# Side-chain swaps in a nanobody against a LuxR-type helix-turn-helix protein

The starting design was a 121-residue nanobody modelled against an HTH luxR-type domain-containing protein from Alphaproteobacteria.

Target sequence: MDIHANGVRRHVDSTDRDSVNAAHLTPAQVRVMHGVRSGMLNRQIAEDLGIAEATVKAHMTALMRKLNVRNRTQVAIMAQSLAELQ

Starting binder: AVQLQASGGGFVQPGGSLRLSCAASGFTSIIYNSGWFRQAPGKEREFVSSINVIVGTTNYADSVKGRFTISRDNSKNTVYLQMNSLRAEDTATYYCAKIVLSAGGIPTEYWGQGTQVTVSS

Predicted structure:
Amino acid sequence: MDIHANGVRRHVDSTDRDSVNAAHLTPAQVRVMHGVRSGMLNRQIAEDLGIAEATVKAHMTALMRKLNVRNRTQVAIMAQSLAELQ
Amino acid sequence: AVQLQASGGGFVQPGGSLRLSCAASGFTSIIYNSGWFRQAPGKEREFVSSINVIVGTTNYADSVKGRFTISRDNSKNTVYLQMNSLRAEDTATYYCAKIVLSAGGIPTEYWGQGTQVTVSS
Repeated sequence: MDIHANGVRRHVDSTDRDSVNAAHLTPAQVRVMHGVRSGMLNRQIAEDLGIAEATVKAHMTALMRKLNVRNRTQVAIMAQSLAELQ
Repeated sequence: AVQLQASGGGFVQPGGSLRLSCAASGFTSIIYNSGWFRQAPGKEREFVSSINVIVGTTNYADSVKGRFTISRDNSKNTVYLQMNSLRAEDTATYYCAKIVLSAGGIPTEYWGQGTQVTVSS
């Protein structure tokens, strides 16, 4: 998922009309997620990404909504579970 | 092959209850979010409820809060929707969906066949 902004969509049983909770993670959100899994502070993530700390906080908010989680700890759990996929 | 099997629909009187099930098989990537959507004739498909099956976070559409409960049994790869205090407006085809996410952040949506819920006196 380097330069592609596309989500991948599936049509299993019917026409894909509305997947309001199936939002694509942006490359920045993926990097924030991995920083959280590694135990980095928002400031450290911001430095690594070359963005403001406030922007990292905004990505965290969007990331939590897209992953259907309520806090940073749950983001870390999600990131760890995804990393354990082969 | 990936399969989503939705079941549990039927006819019920107003005030009654039904329990929908969505069983998954054939997945090789992690399912992190599962949910229920519904579509009545002549209407757009609408969100009903979702659950993050890894951490347990739930969400509900306002129209079903307090009446519907989503839950999971990860040992069976199954998500349930307990529907209580059913109303005529809940009449719809209910579709389950599951979202798979790779470490690269690419979501893939899988949808099951619908199961009909009819609430009528």

Residues are numbered sequentially along each chain, without an antibody scheme. The binder's CDR1 and CDR2 laid Ile30, Tyr32, Ile54 and Val55 on a largely hydrophobic helical surface that included target Leu67, Ile77, Met78, Leu82 and Leu85. Binder Asn33, Asn52, Thr57, Thr58 and Asn59 gathered around the target's Asn68–Arg70 loop, while CDR3 reached target Ala22–His24 and Leu82. All structures and binding outcomes here were computed, and none was measured.

Each mutant was built on and compared with the reference, the best design up to that point.

## Serine in place of Asn33

Carrying this swap, the binder was predicted to bind about as well as the reference. Asn33 had hydrogen-bonded to target Asn68, which serine only grazed in a shifted pose, so that bond alone seemed dispensable. The swap was not kept.

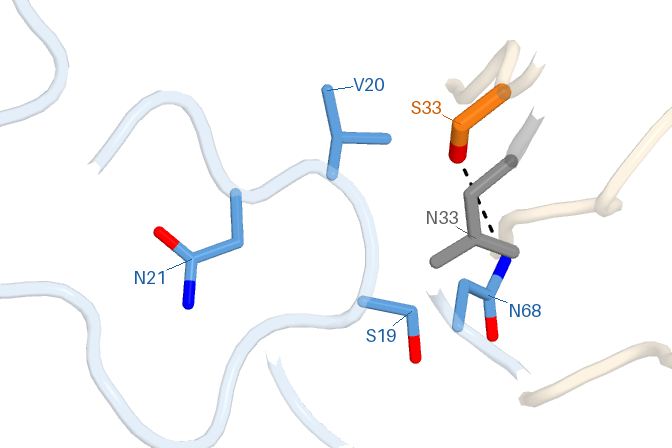
Serine (orange) in place of binder Asn33 (gray), with target Ser19, Val20, Asn21 and Asn68 (blue). Only one of the repeated predictions is pictured each time, with dashes for its possible hydrogen bonds; the text goes by what most predictions agree on, which may be fewer bonds.

## Serine in place of Thr57, leucine in place of Glu109

The computed verdict on this pair was destabilizing, and it was dropped. Thr57 had lain along target Asn68–Arg70 and hydrogen-bonded to Gln74, while Glu109 had met target Ala22. The mutant could not be placed reliably. Losing threonine's methyl group may have loosened the packing, but neither swap was tested alone.

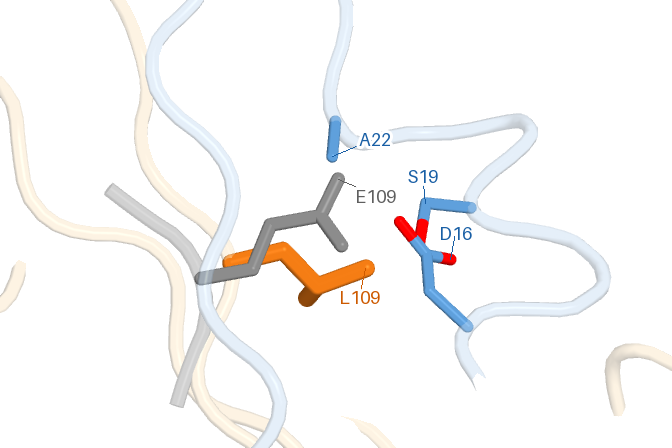
Leucine in place of Glu109, overlaid on the earlier pose, near target Asp16, Ser19 and Ala22.

## Phenylalanine in place of Ser102, methionine in place of Tyr110

These CDR3 swaps left predicted binding about as it was and were not kept. Ser102 had only brushed target Leu82. The pose shifted, but neither new side chain found a steady partner.

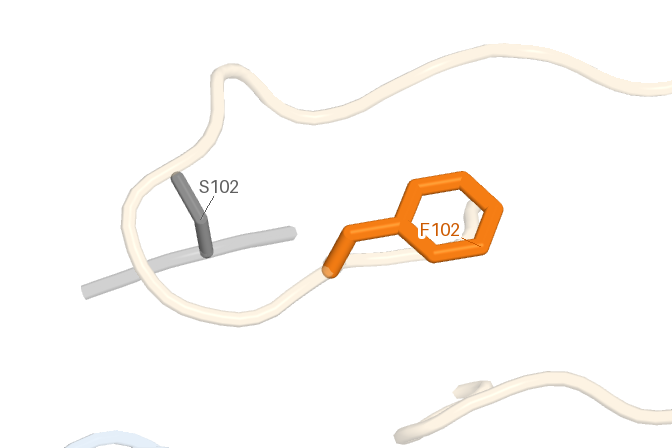
Phenylalanine in place of Ser102, with the old binder overlaid on the new pose and no target residue close enough to draw.

## Tyrosine in place of Asn52, glycine in place of Leu101

With these swaps, the binder was expected to be weaker, and the reference stood. Asn52 had hydrogen-bonded to the backbone of target Leu67, and Leu101 had rested on target Leu82. No dependable pose emerged; crowding by the ring and loss of hydrophobic contact were both plausible causes.

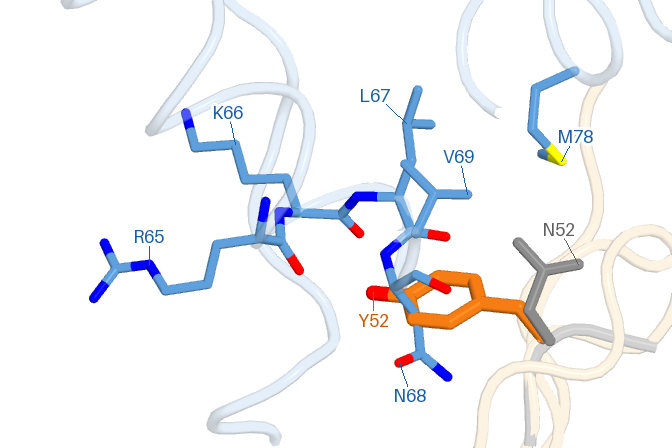
Tyrosine in place of Asn52, overlaid on the earlier pose, near target Arg65–Val69 and Met78.

## Glutamine in place of Asn33, tyrosine in place of Thr58

This pair was modelled as destabilizing and was discarded. Asn33 had bonded to target Asn68, and the backbone of Thr58 to target Arg70. Larger side chains may have fitted that loop poorly, though the mutant's placement was too uncertain to tell.

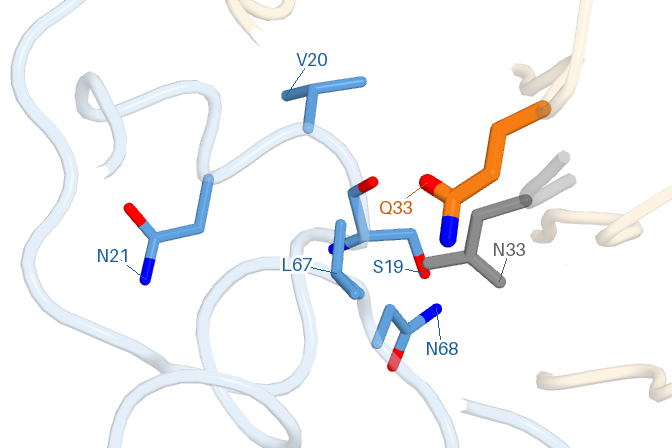
Glutamine in place of Asn33, with target Ser19–Asn21, Leu67 and Asn68.

## Serine in place of Ile30, phenylalanine in place of Tyr32

These CDR1 swaps made little difference to predicted binding and were not adopted. Serine kept target Leu85 but lost Leu82, while phenylalanine covered target Leu67 and Met78 as tyrosine had. In the shifted pose binder Val55 also reached Met78, perhaps compensating.

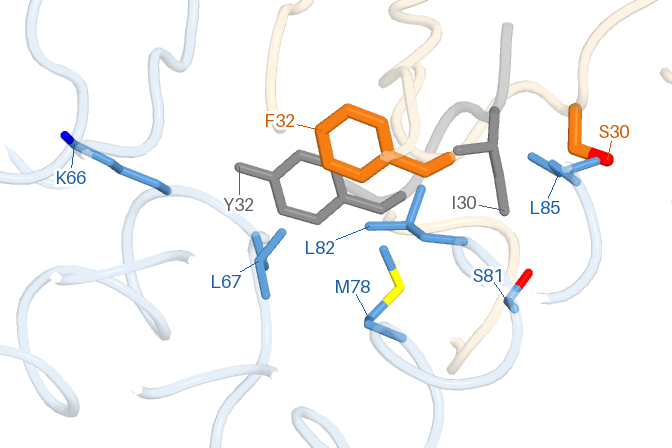
Serine in place of Ile30 and phenylalanine in place of Tyr32, with target Leu67, Met78, Leu82 and Leu85.

## Valine in place of Thr108

Carrying this CDR3 swap, the binder was predicted to be stronger and became the reference. Threonine had no steady partner and valine only skimmed target Asn6, so local contacts explained little. The gain may have come from the shifted pose, in which binder Asn59 added a hydrogen bond to target Arg70.

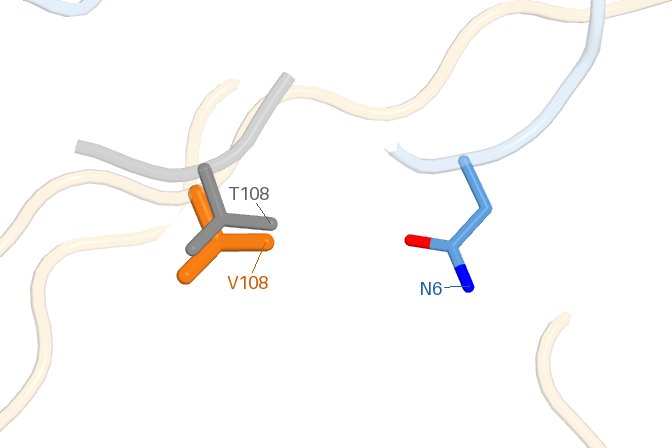
Valine in place of Thr108 near target Asn6, with the old binder overlaid on the new pose.

## Methionine in place of Ile30, histidine in place of Gly105

The computed verdict was stabilizing, and both swaps were carried forward. In the reference, Ile30 had reached only target Leu85, whereas the longer, flexible methionine spanned Ser81, Leu82 and Leu85. Histidine replaced glycine's glancing contacts with packing against target Leu25, Val30 and Leu82. Either could have supplied the gain.

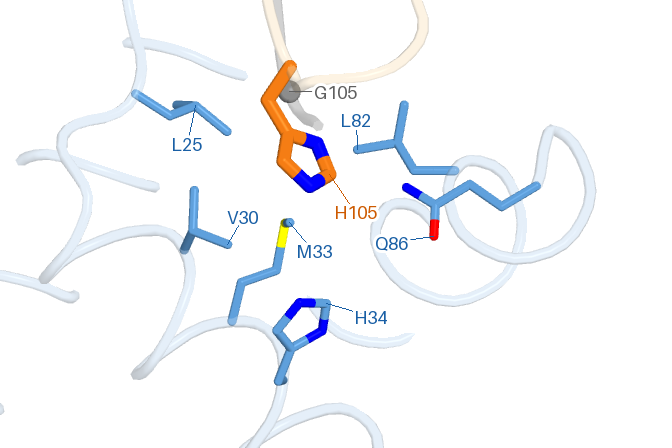
Histidine in place of Gly105, with target Leu25, Val30, His34 and Leu82.

## Leucine in place of Ser50, tyrosine in place of Asn59

These CDR2 swaps greatly weakened predicted binding and were dropped. Ser50 had lightly touched target Asp18, Val20 and Asn68, and Asn59 had hydrogen-bonded to target Asn68 and Arg70. The mutant had no convincing pose, possibly because added bulk disrupted this polar junction.

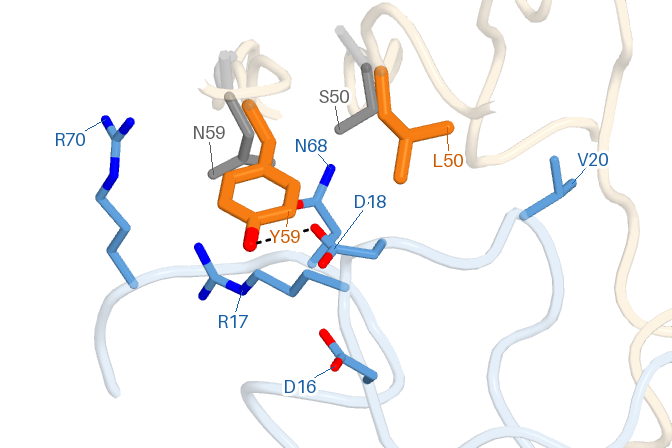
Leucine in place of Ser50 and tyrosine in place of Asn59, with target Asp18, Val20, Asn68 and Arg70.

## Tyrosines in place of Val55 and Ile99

With both tyrosines, the binder was expected to be far weaker, and the reference stood. Val55 had sat against target Gln74 and Ile77, and Ile99 against target Val20–Ala22. Either site may have lacked room for a ring, but no trustworthy pose showed which.

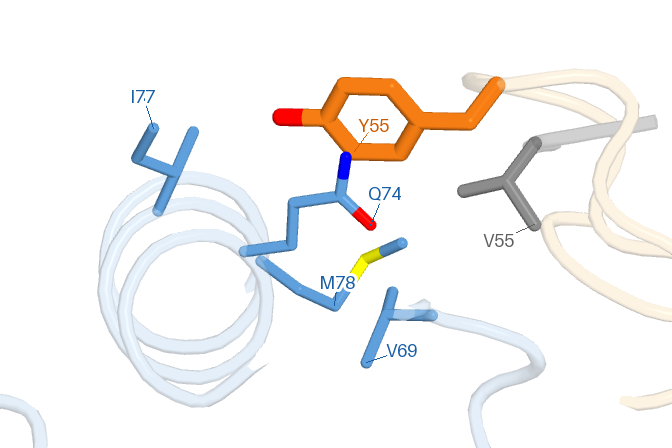
Tyrosine in place of Val55, with target Val69, Gln74, Ile77 and Met78.

## Lysine in place of Ile99, glycine in place of His105

This pair was modelled as roughly neutral and was not kept. As the pose shifted, lysine retained only a light touch on target Ala22, and glycine on target Leu25 and Leu82. The lost packing carried no evident cost, which the contacts did not explain.

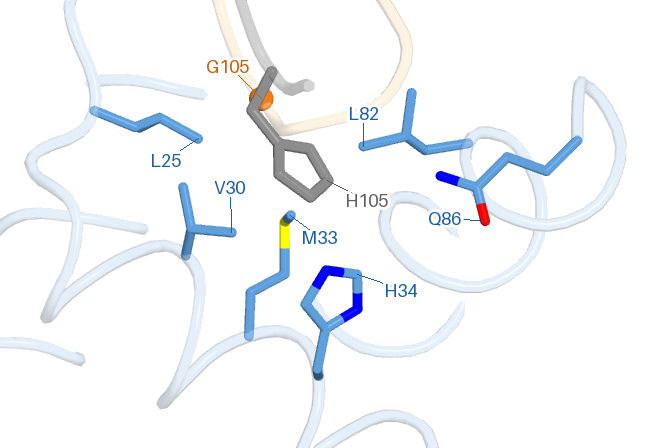
Glycine in place of His105, with target Leu25, Val30, His34 and Leu82.

## Isoleucine in place of Asn33, lysine in place of Ile99

These swaps sharply weakened predicted binding, left the pose unresolved and were discarded. Lysine had just been tolerated in other company, so suspicion fell on isoleucine, a branched, nonpolar group where Asn33 had bonded to target Asn68. Since serine had been tolerated there, shape or polarity seemed a likelier cause than the lost bond alone.

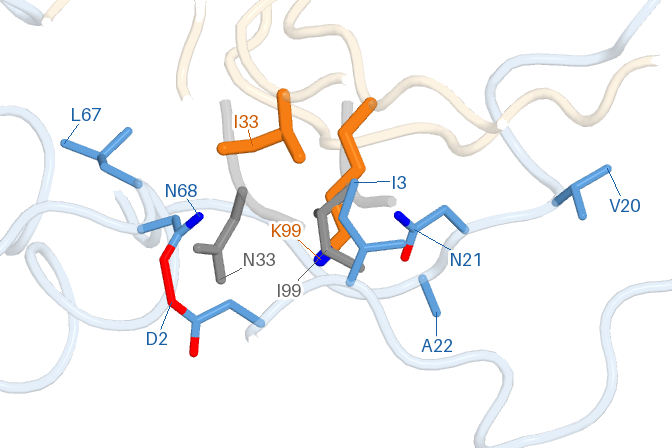
Isoleucine in place of Asn33 and lysine in place of Ile99, with target Val20–Ala22, Leu67 and Asn68.

## Phenylalanines in place of Tyr32 and Pro107

Carrying both, the binder was predicted to be far weaker and was set aside. In this reference Tyr32 had hydrogen-bonded to the backbone of target Lys66, and Pro107 had fitted against target Ala22–His24. No reliable pose was found. Earlier tolerance of Phe32 pointed toward bulk at position 107, though the missing hydroxyl could have contributed.

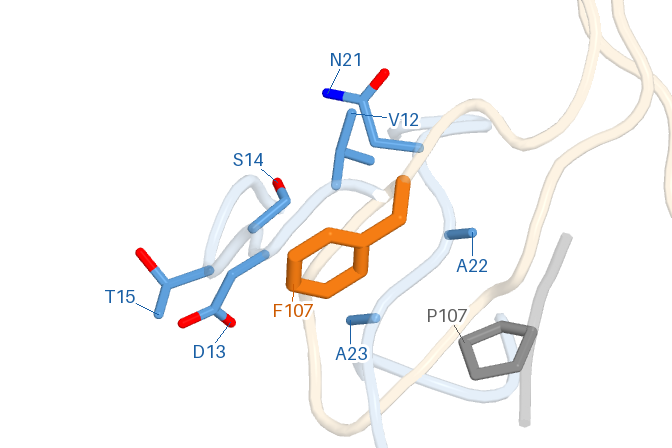
Phenylalanine in place of Pro107, overlaid on the earlier pose, near target Val12–Thr15 and Asn21–Ala23.

## Lysine in place of Ile99, valine in place of Pro107

The computed verdict was strongly stabilizing, and this mutant became the reference. Lysine gave up isoleucine's contacts with target Val20–Ala22, and binder Phe37 left Val20. Val107 packed against target Ala23 and formed a backbone-to-backbone hydrogen bond with it. In the shifted pose, binder His105 made a similar bond with target Leu25, binder Leu101 reached that same leucine, and binder Ala103 met target Gln86.

Unlike proline, valine has a backbone NH and favors extended conformations, which may have helped CDR3 pair with the target loop. Neither swap was isolated, however.

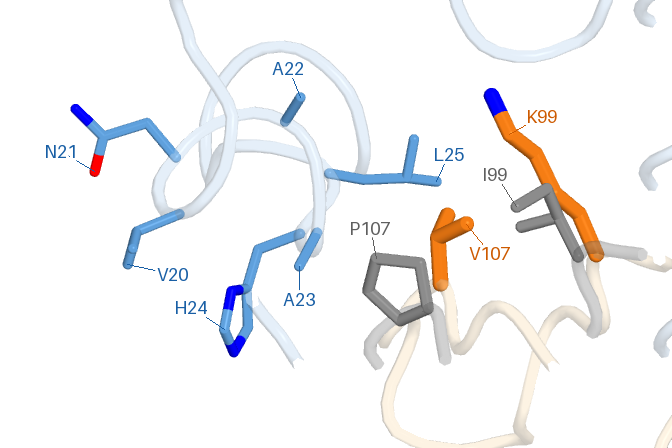
Lysine in place of Ile99 and valine in place of Pro107, with target Val20–Leu25.

## Tyrosine in place of Ile54

This CDR2 swap greatly weakened predicted binding and was dropped. Tyrosine kept isoleucine's contact with target Met78 and added Ser81, while binder Met30 also reached Met78. The contacts did not explain the loss; a compact aliphatic side chain may simply have suited this helix better.

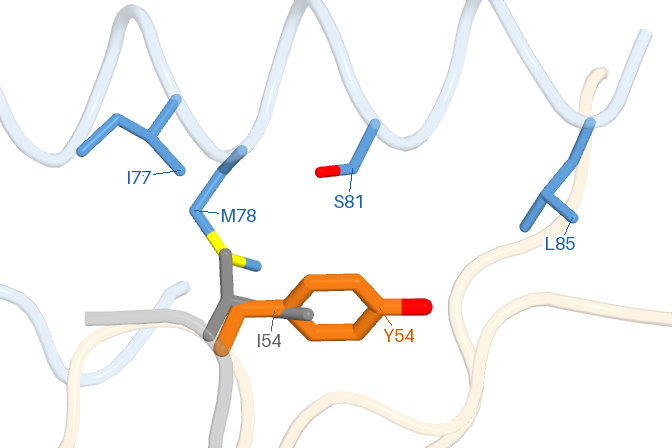
Tyrosine in place of Ile54, with target Ile77, Met78, Ser81 and Leu85.

## Glycine in place of His105, threonine in place of Val108

With these two reversions, the binder was expected to be stronger and became the reference. Glycine lost histidine's packing against target Leu25 and Val30 but kept the backbone bond to Leu25, which needed no side chain. Threonine gave up a faint contact with target Arg9, and the backbone bond of binder Val107 moved from target Ala23 to His24. CDR3 may have settled more comfortably, through either swap.

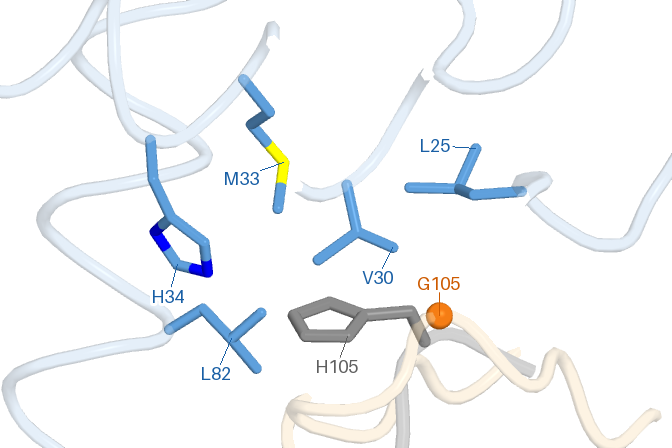
Glycine in place of His105, with target Leu25, Val30, Met33, His34 and Leu82.

## Serine in place of Asn33, tyrosine in place of Val55

This pair was modelled as severely destabilizing, gave no credible pose and was discarded. Serine alone had been neutral in the starting design despite losing the bond to target Asn68. That suggested tyrosine fitted poorly where Val55 had met target Gln74 and Ile77, consistent with the earlier Tyr55 mutant.

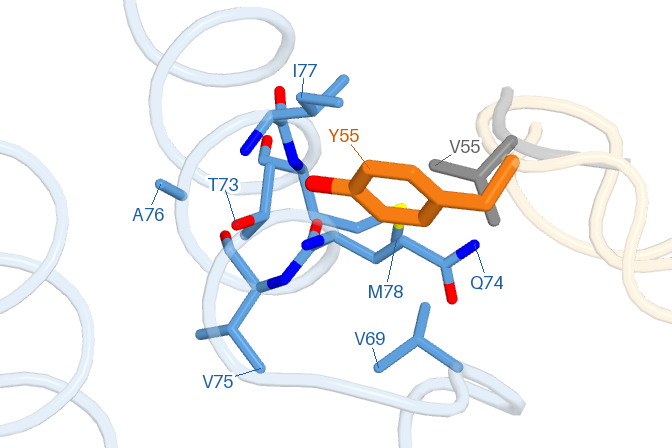
Tyrosine in place of Val55, overlaid on the earlier pose, near target Val69 and Thr73–Met78.

## Phenylalanine in place of Tyr32

This swap left predicted binding essentially unchanged and was not kept. The ring still covered target Leu67 and Met78, and binder Val55 gained contact with Met78. The hydroxyl therefore appeared unnecessary in this pose.

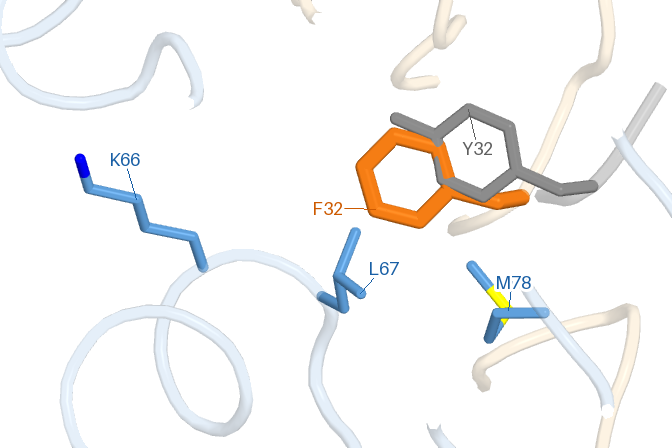
Phenylalanine in place of Tyr32, with target Lys66, Leu67 and Met78.

## The best design and what the target favored

The best design was the mutant that restored Gly105 and Thr108. It retained methionine in place of Ile30, lysine in place of Ile99 and valine in place of Pro107. Its interface was modelled with confidence, and its predicted binding was far better than at the start.

Final binder: AVQLQASGGGFVQPGGSLRLSCAASGFTSMIYNSGWFRQAPGKEREFVSSINVIVGTTNYADSVKGRFTISRDNSKNTVYLQMNSLRAEDTATYYCAKKVLSAGGIVTEYWGQGTQVTVSS

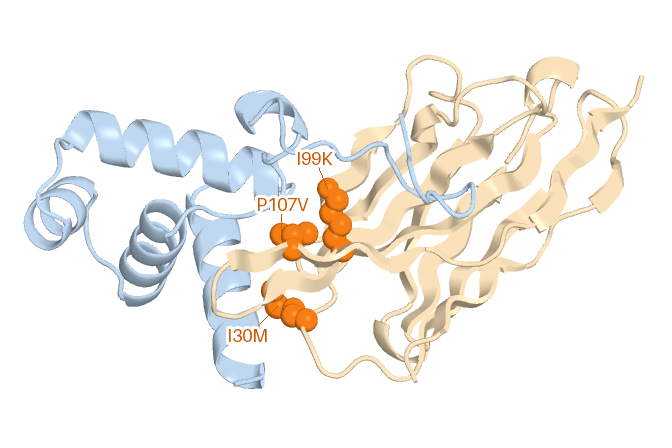
The final complex, with the target pale blue, the binder pale orange and side chains that differ from the start as orange spheres.

Against the target's helices, the predictions favored hydrophobic binder side chains: methionine at 30, an aromatic ring at 32, compact aliphatic residues at 54 and 55, and leucine at 101. Around target Asn68–Arg70, they favored small polar residues, namely binder Asn33, Asn52, Thr57, Thr58 and Asn59. Along target Ala23–Leu25, they favored a CDR3 able to make backbone hydrogen bonds, here through Gly105 and Val107.

The predictions disfavored tyrosine at binder position 54, even though it added contacts. Less certainly, because the swaps came in pairs, they argued against aromatic rings at 55 and 107 and against bulkier residues in the polar cluster facing target Asn68.